# Reading an Interface Through Its Mutants: a Nanobody Against a TIR Domain Protein

The target is the Toll/interleukin-1 receptor domain-containing protein from a Verrucomicrobiota bacterium; the sequence shown may be only one domain of it. Both chains are numbered sequentially as written.

Target: MKVYISHAWQDAALCSVLAKGLQGEGLQVWLPQYEIYPGDNWAEKVAQALNESAAMVLLLTPAALNSPNVQWELGFALGNIAYEHRVISVLVGSEEKVPLAGLPGVLRRLPFIRIAGAAEIEQAVQHICHSLAAAA

Starting nanobody: EVQLQESGGGLVQAGGSLRLSCAASGRGFSDYNFGWFRQAPGKEREFVAEILASNGNTYYADSVKGRFTISRDNAKNTVYLQMNSLKPEDTAVYYCAAATNREPPSQYWGQGTQVTVSS

A model of the two together, with the target as the first chain:
């Protein structure tokens, strides 16, 4: 099963830690910062990756809430039946910094976990794996 | 289509300064977020700085805060990274990137420019 991780540029390091954890559980992970080269058409590469992926993980930090790329990727996933029940949010930070009420309504009804940061990545990995197994 | 060309890299002594430029050709410069990333040998590409299209806000990696400044010049379609108080740890290839959520959504990367900081 291939998973797309949607994240803000500022969160690339945290995203890499999460990706390594998911790969350790046997998931394939697609990350734009390692797959996009100079000269590539980003939109084509991302669209292909999203179409080939069966699930999306949203790495939601304060930066991600204001990221146009994350907003577009979320819209793709929520409008695609292949992602039904396979959009999983990882909220990073306190309720004050990343408020649940500030998320789009449909996202609040999908699986999520809140973590404080990189030290709790394993909890997010286990939650993601459980959520993907339950949706199958 | 947007193409990005970095320039201004080179060899500099520790404590010195450089200004990197990223010239953007194509349409819609004002609609893009721009960022700088860097990659040292044997390391993963890391975020350095970002400037948003929507409000001009800037963001920095902790390792460069207070030393680096990202800016944009809409008249010249150019993004800058002013690098002050350079350290040997800043040695890397620096890449400019641009991203927009406009239809079709797009993200572009430059070829990179080498910055080498000697002690």
């Amino acid at each position: 099963m291939k998973v797309y991780i949607s994240h803000a540029w500022q969160d690339a390091a945290l995203c890499s830690v999460l990706a390594k954890g998911l790969q350790g559980e046997g998931l394939q992970v697609w990350l734009p910062q390692y797959e996009i080269y100079p000269g590539d058409n980003w939109a084509e590469k991302v669209a292909q990756a999203l179409n080939e992926s069966a699930a999306m993980v949203l790495l939601l930090t304060p930066a991600a809430l204001n990221s146009p790329n994350v907003q577009w990727e979320l819209g793709f996933a929520l409008g695609n039946i292949a992602y039904e029940h396979r959009v999983i949010s990882v909220l990073v930070g306190s309720e004050e910094k990343v408020p649940l009420a500030g998320l789009p309504g449909v996202l609040r009804r999908l699986p999520f976990i809140r973590i404080a940061g990189a030290a709790e990545i394993e909890q997010a990995v286990q939650h993601i794996c459980h959520s993907l197994a339950a949706a199958a | 289509e947007v193409q990005l060309q970095e320039s201004g890299g080179g060899l500099v002594q520790a404590g010195g300064s450089l200004r990197l430029s990223c010239a953007a050709s194509g349409r819609g410069f004002s609609d893009y977020n721009f960022g700088w990333f860097r990659q040292a040998p044997g390391k993963e590409r890391e975020f350095v700085a970002e400037i948003l299209a929507s409000n001009g806000n800037t963001y920095y990696a902790d390792s460069v805060k207070g030393r680096f400044t990202i800016s944009r010049d809409n008249a010249k379609n150019t993004v800058y990274l002013q690098m002050n108080s350079l350290k040997p740890e800043d040695t890397a290839v620096y890449y400019c990137a641009a991203a927009t959520n406009r239809e079709p959504p797009s993200q572009y990367w430059g070829q990179g420019t080498q910055v080498t900081v000697s002690s």

Every structure and every outcome described here is computed; none has been measured in a laboratory.

## CDR1 and CDR3 around W9 and W42

The first mutant combines three swaps: N33Y in CDR1, with E103I and S106L in CDR3. Its predicted binding is much reduced, so the starting design remains the parent. In that parent, the binder's N33 lightly meets W9 and P68 of the target, S106 grazes W42, and E103 has no lasting partner. For the mutant, the model offers no placement it trusts, so the new side chains cannot be assigned contacts. One possible reason is size: tyrosine is far bulkier than asparagine at a position that makes only light contact. The three swaps came together, however, and none can be singled out.

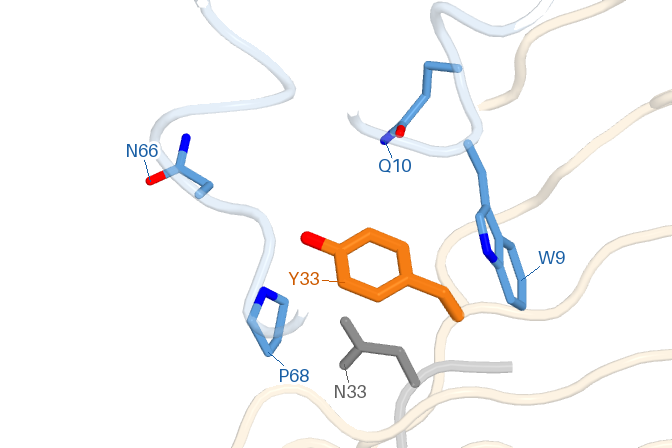
Close-up of N33Y, with the old side chain in gray, the new one in orange and the target's W9, Q10, N66 and P68 in blue. Here and below, any dashes link polar atoms that lie close in one sampled model; a bond that most other predictions lack is treated as absent in the text.

## E50 beside W9 and Q10, P105 beside W42 and W72

The next mutant pairs E50K in CDR2 with P105A in CDR3. It is a much poorer predicted binder, and the parent stands. Before the swaps, the binder's E50 rests against W9 of the target and hydrogen-bonds to Q10, while P105 sits against two target tryptophans, W42 and W72. Afterward the model cannot settle on a reliable pose. E50K reverses a charge and P105A trims a nonpolar surface that faces aromatic rings; either change could plausibly hurt, and this pair does not separate them.

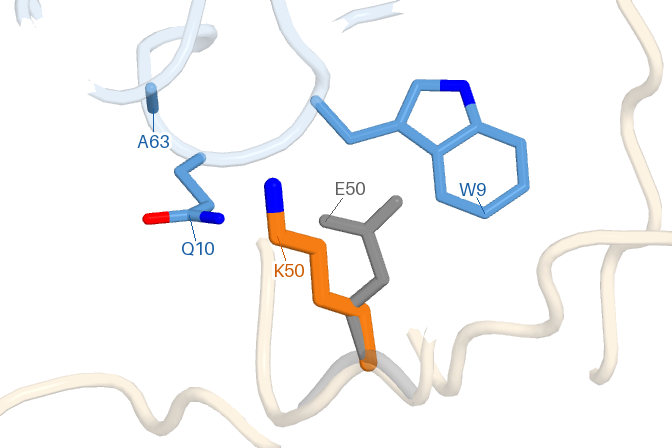
Close-up of E50K, with the mutant laid onto the earlier design's pose and the target's W9, Q10 and A63 drawn.

The same two positions change again in a mutant carrying E50V and P105G. Predicted binding is again much reduced, and nothing is carried forward. Valine has no group that could keep the hydrogen bond E50 makes to Q10, and glycine has no side chain to set against W42 and W72. Those losses are a reasonable inference for the drop, though the mutant has no dependable pose in which to check them, and the blame cannot be divided between the two swaps.

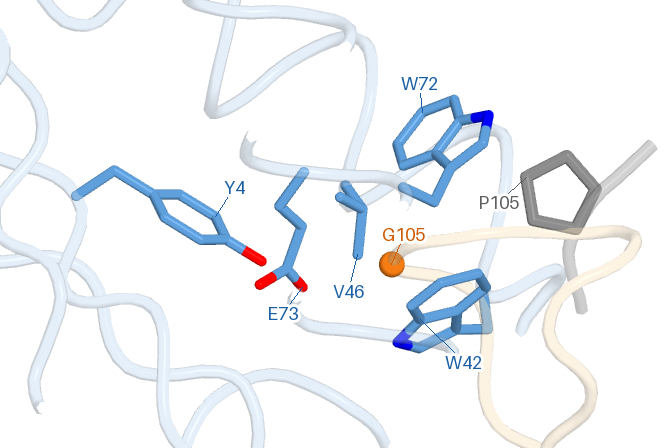
Close-up of P105G, with the mutant laid onto the earlier design's pose and the target's Y4, W42, V46, W72 and E73 drawn.

## CDR3 from A99 to Q107

Here both swaps fall in CDR3: N101T and Q107W. The result is a much poorer predicted binder, and the parent is kept. In the parent, N101 lies against the target's P68, and Q107 lies against both W9 and W42. Adding a tryptophan near two others might look attractive, but the model finds no convincing pose for it. Perhaps the large indole does not fit where the slimmer, polar glutamine did. With N101T present as well, this mutant alone cannot prove it.

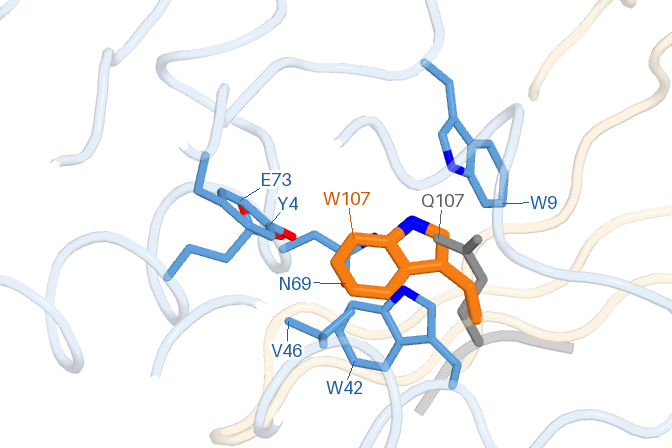
Close-up of Q107W, with the mutant laid onto the earlier design's pose and the target's Y4, W9, W42, V46, N69 and E73 drawn.

Two conservative swaps follow in the same loop, A99V and T100S. Predicted binding is essentially unchanged, and the pair is not carried forward. A99 rests against the target's W9, and V99 does the same; neither T100 nor S100 holds a lasting contact. The even result fits the chemistry, since valine is only a little larger than alanine and just as nonpolar, while serine keeps threonine's hydroxyl.

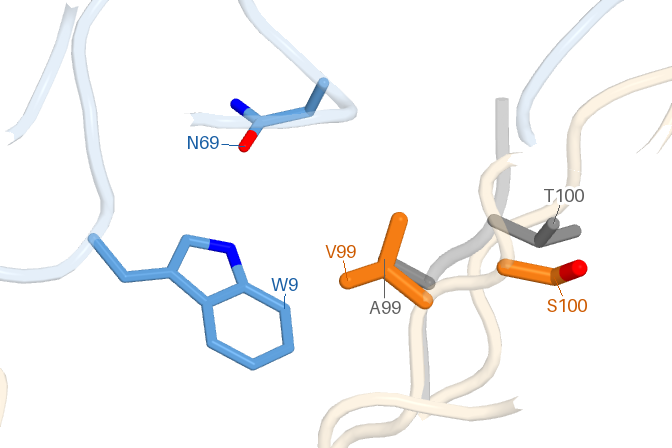
Close-up of A99V and T100S, with the target's W9 and N69 drawn.

The next mutant changes neighboring CDR3 residues, T100G and N101T. Predicted binding is improved, and this mutant becomes the new parent, carrying G100 and T101. The contacts do not explain the gain. G100 now brushes the target's P68, where T100 touched nothing steadily, but T101 meets P68 more lightly than N101 did. The result also sheds light on the earlier mutant with Q107W: N101T was present there too, yet here it sits in an improved design, which shifts suspicion toward the tryptophan.

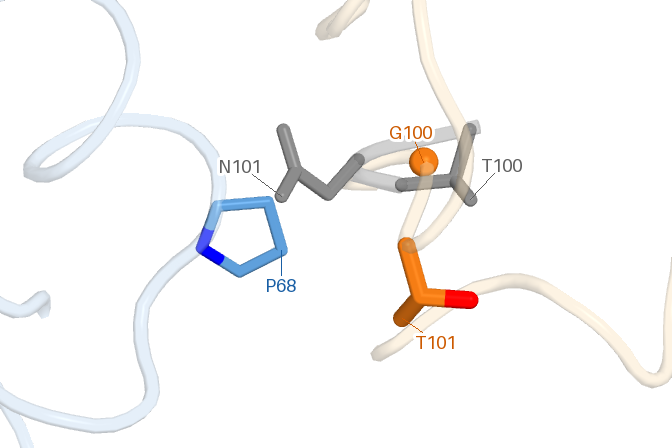
Close-up of N101T and T100G, with the old binder laid onto the new pose and the target's P68 drawn.

## CDR1 and CDR3 beside W9 and W72

In CDR1, D31T is combined with N33D. This is a poorer predicted binder, by a plain rather than a large margin, and the parent stays. D31 has no steady contact with the target, and neither does T31. N33 grazes the target's W9, and so does D33. With the listed contacts the same before and after, they give no reason for the decline, and the two swaps cannot be told apart.

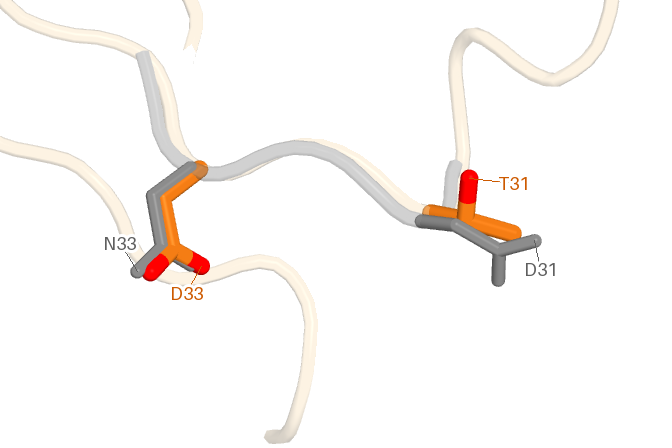
Close-up of N33D and D31T, where no target residue is close enough to be drawn.

Two adjacent CDR3 residues change next: R102L and E103D. Predicted binding is much reduced, and the parent is retained. Neither R102 nor E103 makes a lasting contact in this parent, and the mutant has no trustworthy pose. R102L removes a positive charge and E103D shortens an acidic side chain, but the contacts do not show why either should matter so much.

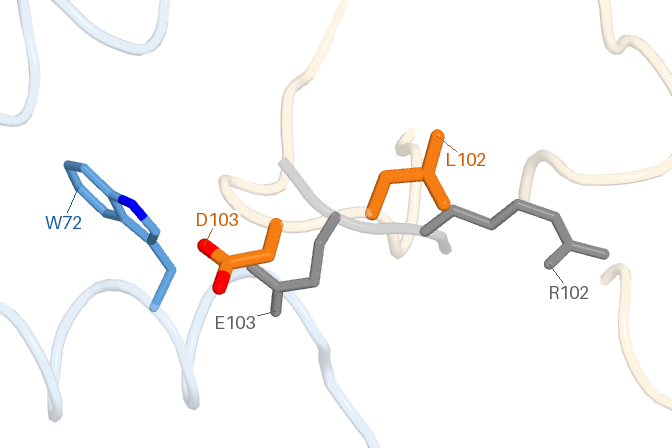
Close-up of E103D and R102L, with the mutant laid onto the earlier design's pose and the target's W72 drawn.

A triple mutant then brings together G35F in CDR1, E50P in CDR2 and P105A in CDR3. It is a much poorer predicted binder, and none of the three is kept. The parent's G35 only skims W9, E50 both lies against W9 and hydrogen-bonds to Q10, and P105 covers parts of W42 and W72. Proline's side chain cannot hydrogen-bond as glutamate's does, so the Q10 contact is a likely casualty. The model settles on no reliable pose, and the bulky F35 and smaller A105 may contribute as well.

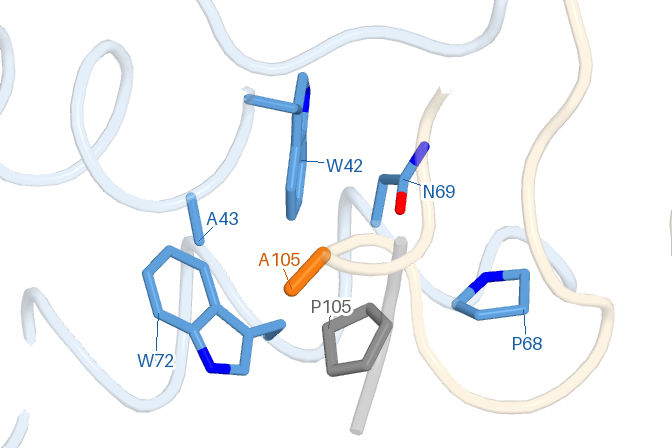
Close-up of P105A, with the mutant laid onto the earlier design's pose and the target's W42, A43, P68, N69 and W72 drawn.

## CDR2 beside Q10

The next pair is L52K in CDR2 and R102L in CDR3. Predicted binding is reduced, and the parent remains in place. K52 lightly reaches the target's Q10 and N66, where L52 touched nothing steadily; L102, like R102, has no lasting contact. The rest of the interface shifts. E50 gains a hydrogen bond to W9, P104 settles against W72, and P105 adds N69. In exchange, the binder's R45 loses its hydrogen bond to the backbone of I36, and F47 loses its contact with W9. Those losses may outweigh the gains, though the contacts alone cannot settle the balance.

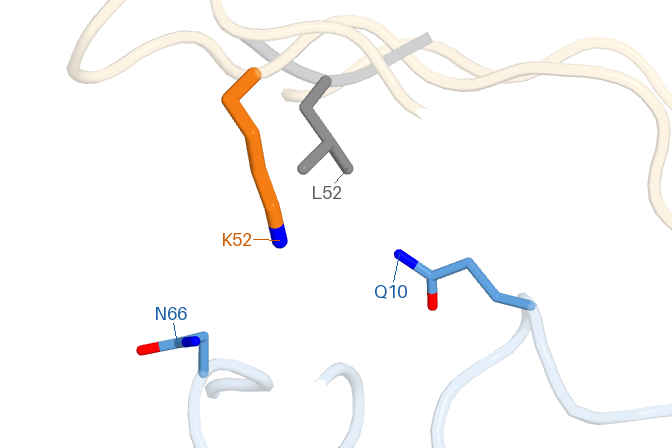
Close-up of L52K, with the target's Q10 and N66 drawn.

N33S in CDR1 and L52I in CDR2 make up the following mutant. Its predicted binding is much reduced, and the parent does not change. S33 gives up the light touch on the target's W9 that N33 had, which fits a shorter side chain. L52 and I52 both lack a steady partner. Losing one faint contact seems too little to account for so large a drop, so most of it goes unexplained.

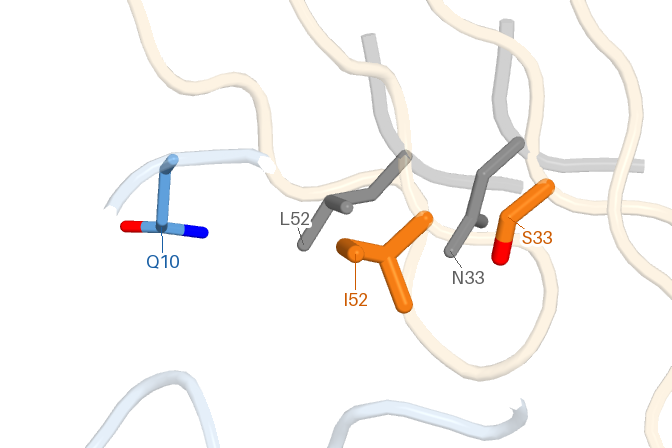
Close-up of N33S and L52I, with the target's Q10 drawn.

Three swaps now surround W9 and Q10: G35R in CDR1, with E50Q and Y59S in CDR2. This is a much poorer predicted binder, and the parent is kept. In the parent, G35 skims W9, E50 contacts W9 and hydrogen-bonds to Q10, and Y59 lies against Q10. The model has no confidence in any placement of the mutant. Y59S removes an aromatic ring from Q10, a plausible source of harm, but E50Q and G35R are equally open to suspicion. Glutamine is close to glutamate in size and still polar, so if E50Q contributes, the missing charge is the natural suspect.

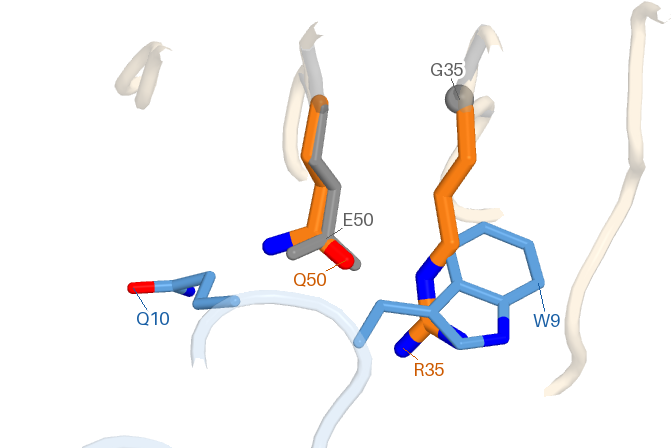
Close-up of E50Q and G35R, with the mutant laid onto the earlier design's pose and the target's W9 and Q10 drawn.

The next mutant spreads its swaps over all three loops: D31T in CDR1, N57S in CDR2 and R102L in CDR3. Predicted binding is much reduced, and the parent stands. None of the three original residues has a steady contact with the target, and the mutant has no dependable pose. The contacts therefore offer no explanation. A residue that touches nothing is not automatically free to change.

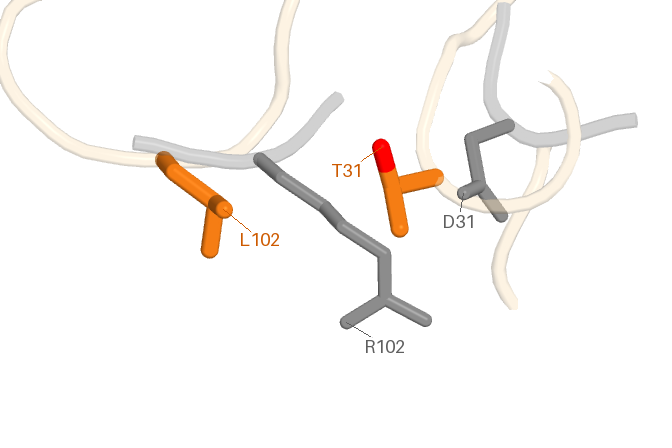
Close-up of D31T and R102L, where no target residue is close enough to be drawn.

## CDR3 beside W42 and W72

Two tyrosines enter CDR3 together, P105Y and Q107Y. The pair is a much poorer predicted binder and is not carried forward. P105 lies against the target's W42 and W72, and Q107 against W9 and W42. Tyrosine is aromatic and might seem at home among tryptophans, yet the model reaches no reliable pose. Both replacements are larger than the originals, so crowding is a fair inference, shared between the two.

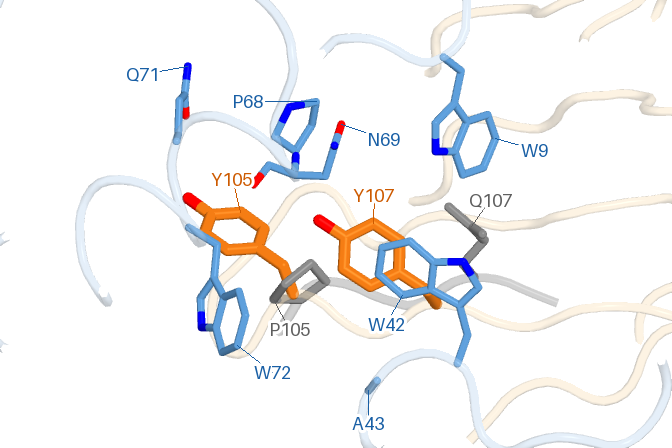
Close-up of Q107Y and P105Y, with the target's W9, W42, A43, P68, N69, Q71 and W72 drawn.

## CDR1 and CDR2 beside W9 and N66

This mutant joins N33D in CDR1, L52K in CDR2 and R102L in CDR3. Predicted binding is improved, and all three swaps pass into the new parent alongside G100 and T101. D33 lightly meets the target's P68 as well as W9. K52 now hydrogen-bonds to the backbone of N66, which leucine's nonpolar side chain could not do. L102 still touches nothing steadily, and the binder's E44 loses its hydrogen bond to Y34.

A comparison is possible here. L52K and R102L without N33D gave reduced predicted binding against the same parent, so N33D makes the difference in this setting. It is not a benefit everywhere, since N33D beside D31T was also a poorer predicted binder.

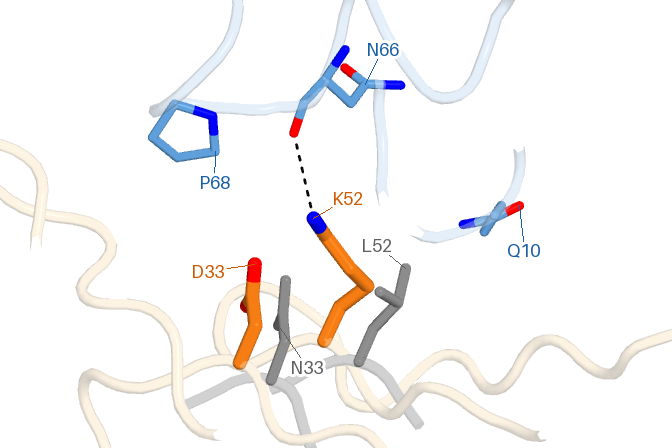
Close-up of N33D and L52K, with the target's Q10, N66 and P68 drawn.

## CDR3 beside the three tryptophans

Against the new parent, A97S, E103R and P105V are made together in CDR3. Predicted binding is much reduced, and the parent holds. Here A97 rests against the target's W9, E103 against W72, and P105 against W42 and W72. No placement of the mutant is trusted. E103R reverses a charge and lengthens the side chain, which could disturb the fit at W72, but the other two swaps also fall on contact residues and share the suspicion.

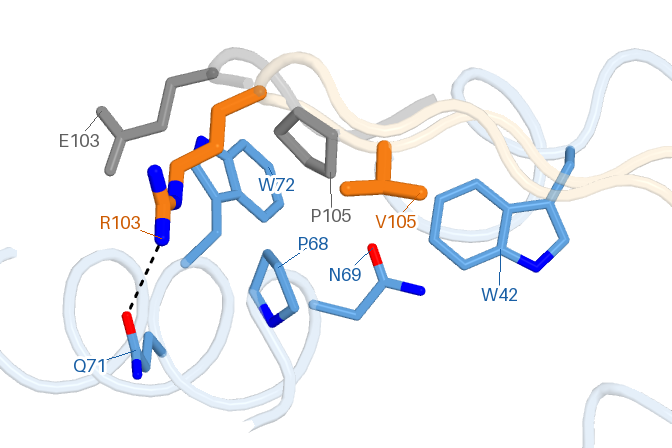
Close-up of P105V and E103R, with the target's W42, P68, N69, Q71 and W72 drawn.

Three larger nonpolar residues are then introduced in CDR3: A97I, A99W and Q107I. The outcome is a much poorer predicted binder, and the parent is unchanged. A97 and A99 both lie against the target's W9, while Q107 contacts W9 and W42 and also hydrogen-bonds to W42. Isoleucine's side chain cannot make that hydrogen bond, and the two bulkier replacements for alanine may crowd W9. With no reliable pose, the causes stay entangled.

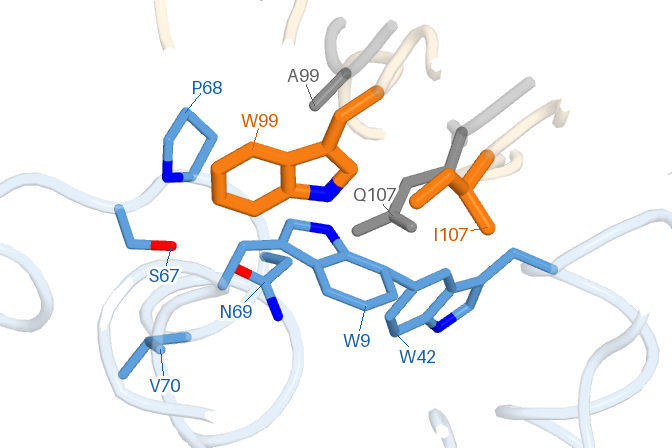
Close-up of Q107I and A99W, with the target's W9, W42, S67, P68, N69 and V70 drawn.

A99T and P105A form the next CDR3 pair. Predicted binding is much reduced, and neither swap is kept. This time the contacts can be followed. T99 still rests against the target's W9, as A99 did. A105 only grazes W72 and no longer reaches W42, consistent with alanine's smaller nonpolar surface. The visible loss is at P105, although A99T has not been tested without it.

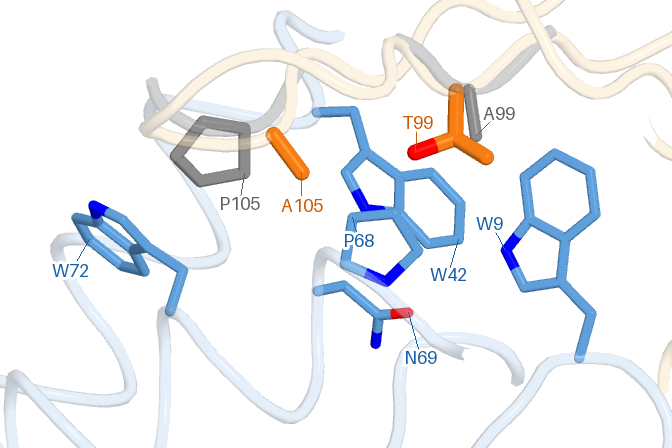
Close-up of P105A and A99T, with the target's W9, W42, P68, N69 and W72 drawn.

## The complete design

The best design is therefore the parent that carries N33D, L52K, T100G, N101T and R102L. Its predicted binding is far better than that of the starting nanobody, and its modelled interface is held with moderate confidence.

Final nanobody: EVQLQESGGGLVQAGGSLRLSCAASGRGFSDYDFGWFRQAPGKEREFVAEIKASNGNTYYADSVKGRFTISRDNAKNTVYLQMNSLKPEDTAVYYCAAAGTLEPPSQYWGQGTQVTVSS

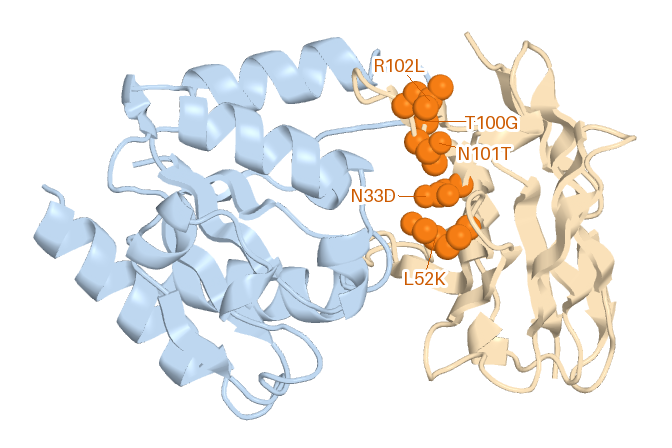
The whole final complex, with the target in pale blue, the binder in pale orange and the side chains that differ from the start as orange spheres.

## What this target wants from a binder

The predictions favor a binder that surrounds W9 with compact and aromatic residues. In the final model, F37, F47, A97 and A99 all lie against W9. The two phenylalanines were never changed, so their importance is inferred from contact alone. A99 tolerates valine alongside T100S, while the mutants that put larger or polar residues at A97 or A99 all did poorly, always with other swaps present.

Beside W9, the predictions favor keeping glutamate at E50, where it also hydrogen-bonds to Q10. Lysine, valine, proline and glutamine all appear in much poorer predicted binders, though never alone. Y59 adds an aromatic contact with Q10.

At W42 and W72, proline is the favored residue at P105. Alanine, glycine, valine and tyrosine each coincide with a large loss, again in company. Q107 suits its place between W9 and W42 as a polar side chain of moderate size; tryptophan, tyrosine and isoleucine are best avoided there. E103 is also best left alone, since isoleucine, aspartate and arginine all appear in much poorer designs.

Near N66 and P68, K52 supplies a hydrogen bond to the backbone of N66, and T101 lies against P68. K52 is favored together with D33 rather than without it. R102L is tolerated in that combination but appears in weaker designs elsewhere, so it should not be treated as a general improvement.

At the edge of the site, charge and polarity matter: E44 forms a salt bridge with K20 and a hydrogen bond to S16, and R45 hydrogen-bonds to the backbone of I36. Neither was varied, so keeping them is a cautious choice rather than a tested one. Overall, the predictions favor preserving the close fit around the tryptophans and adding polar contacts at N66, while avoiding extra bulk in CDR3.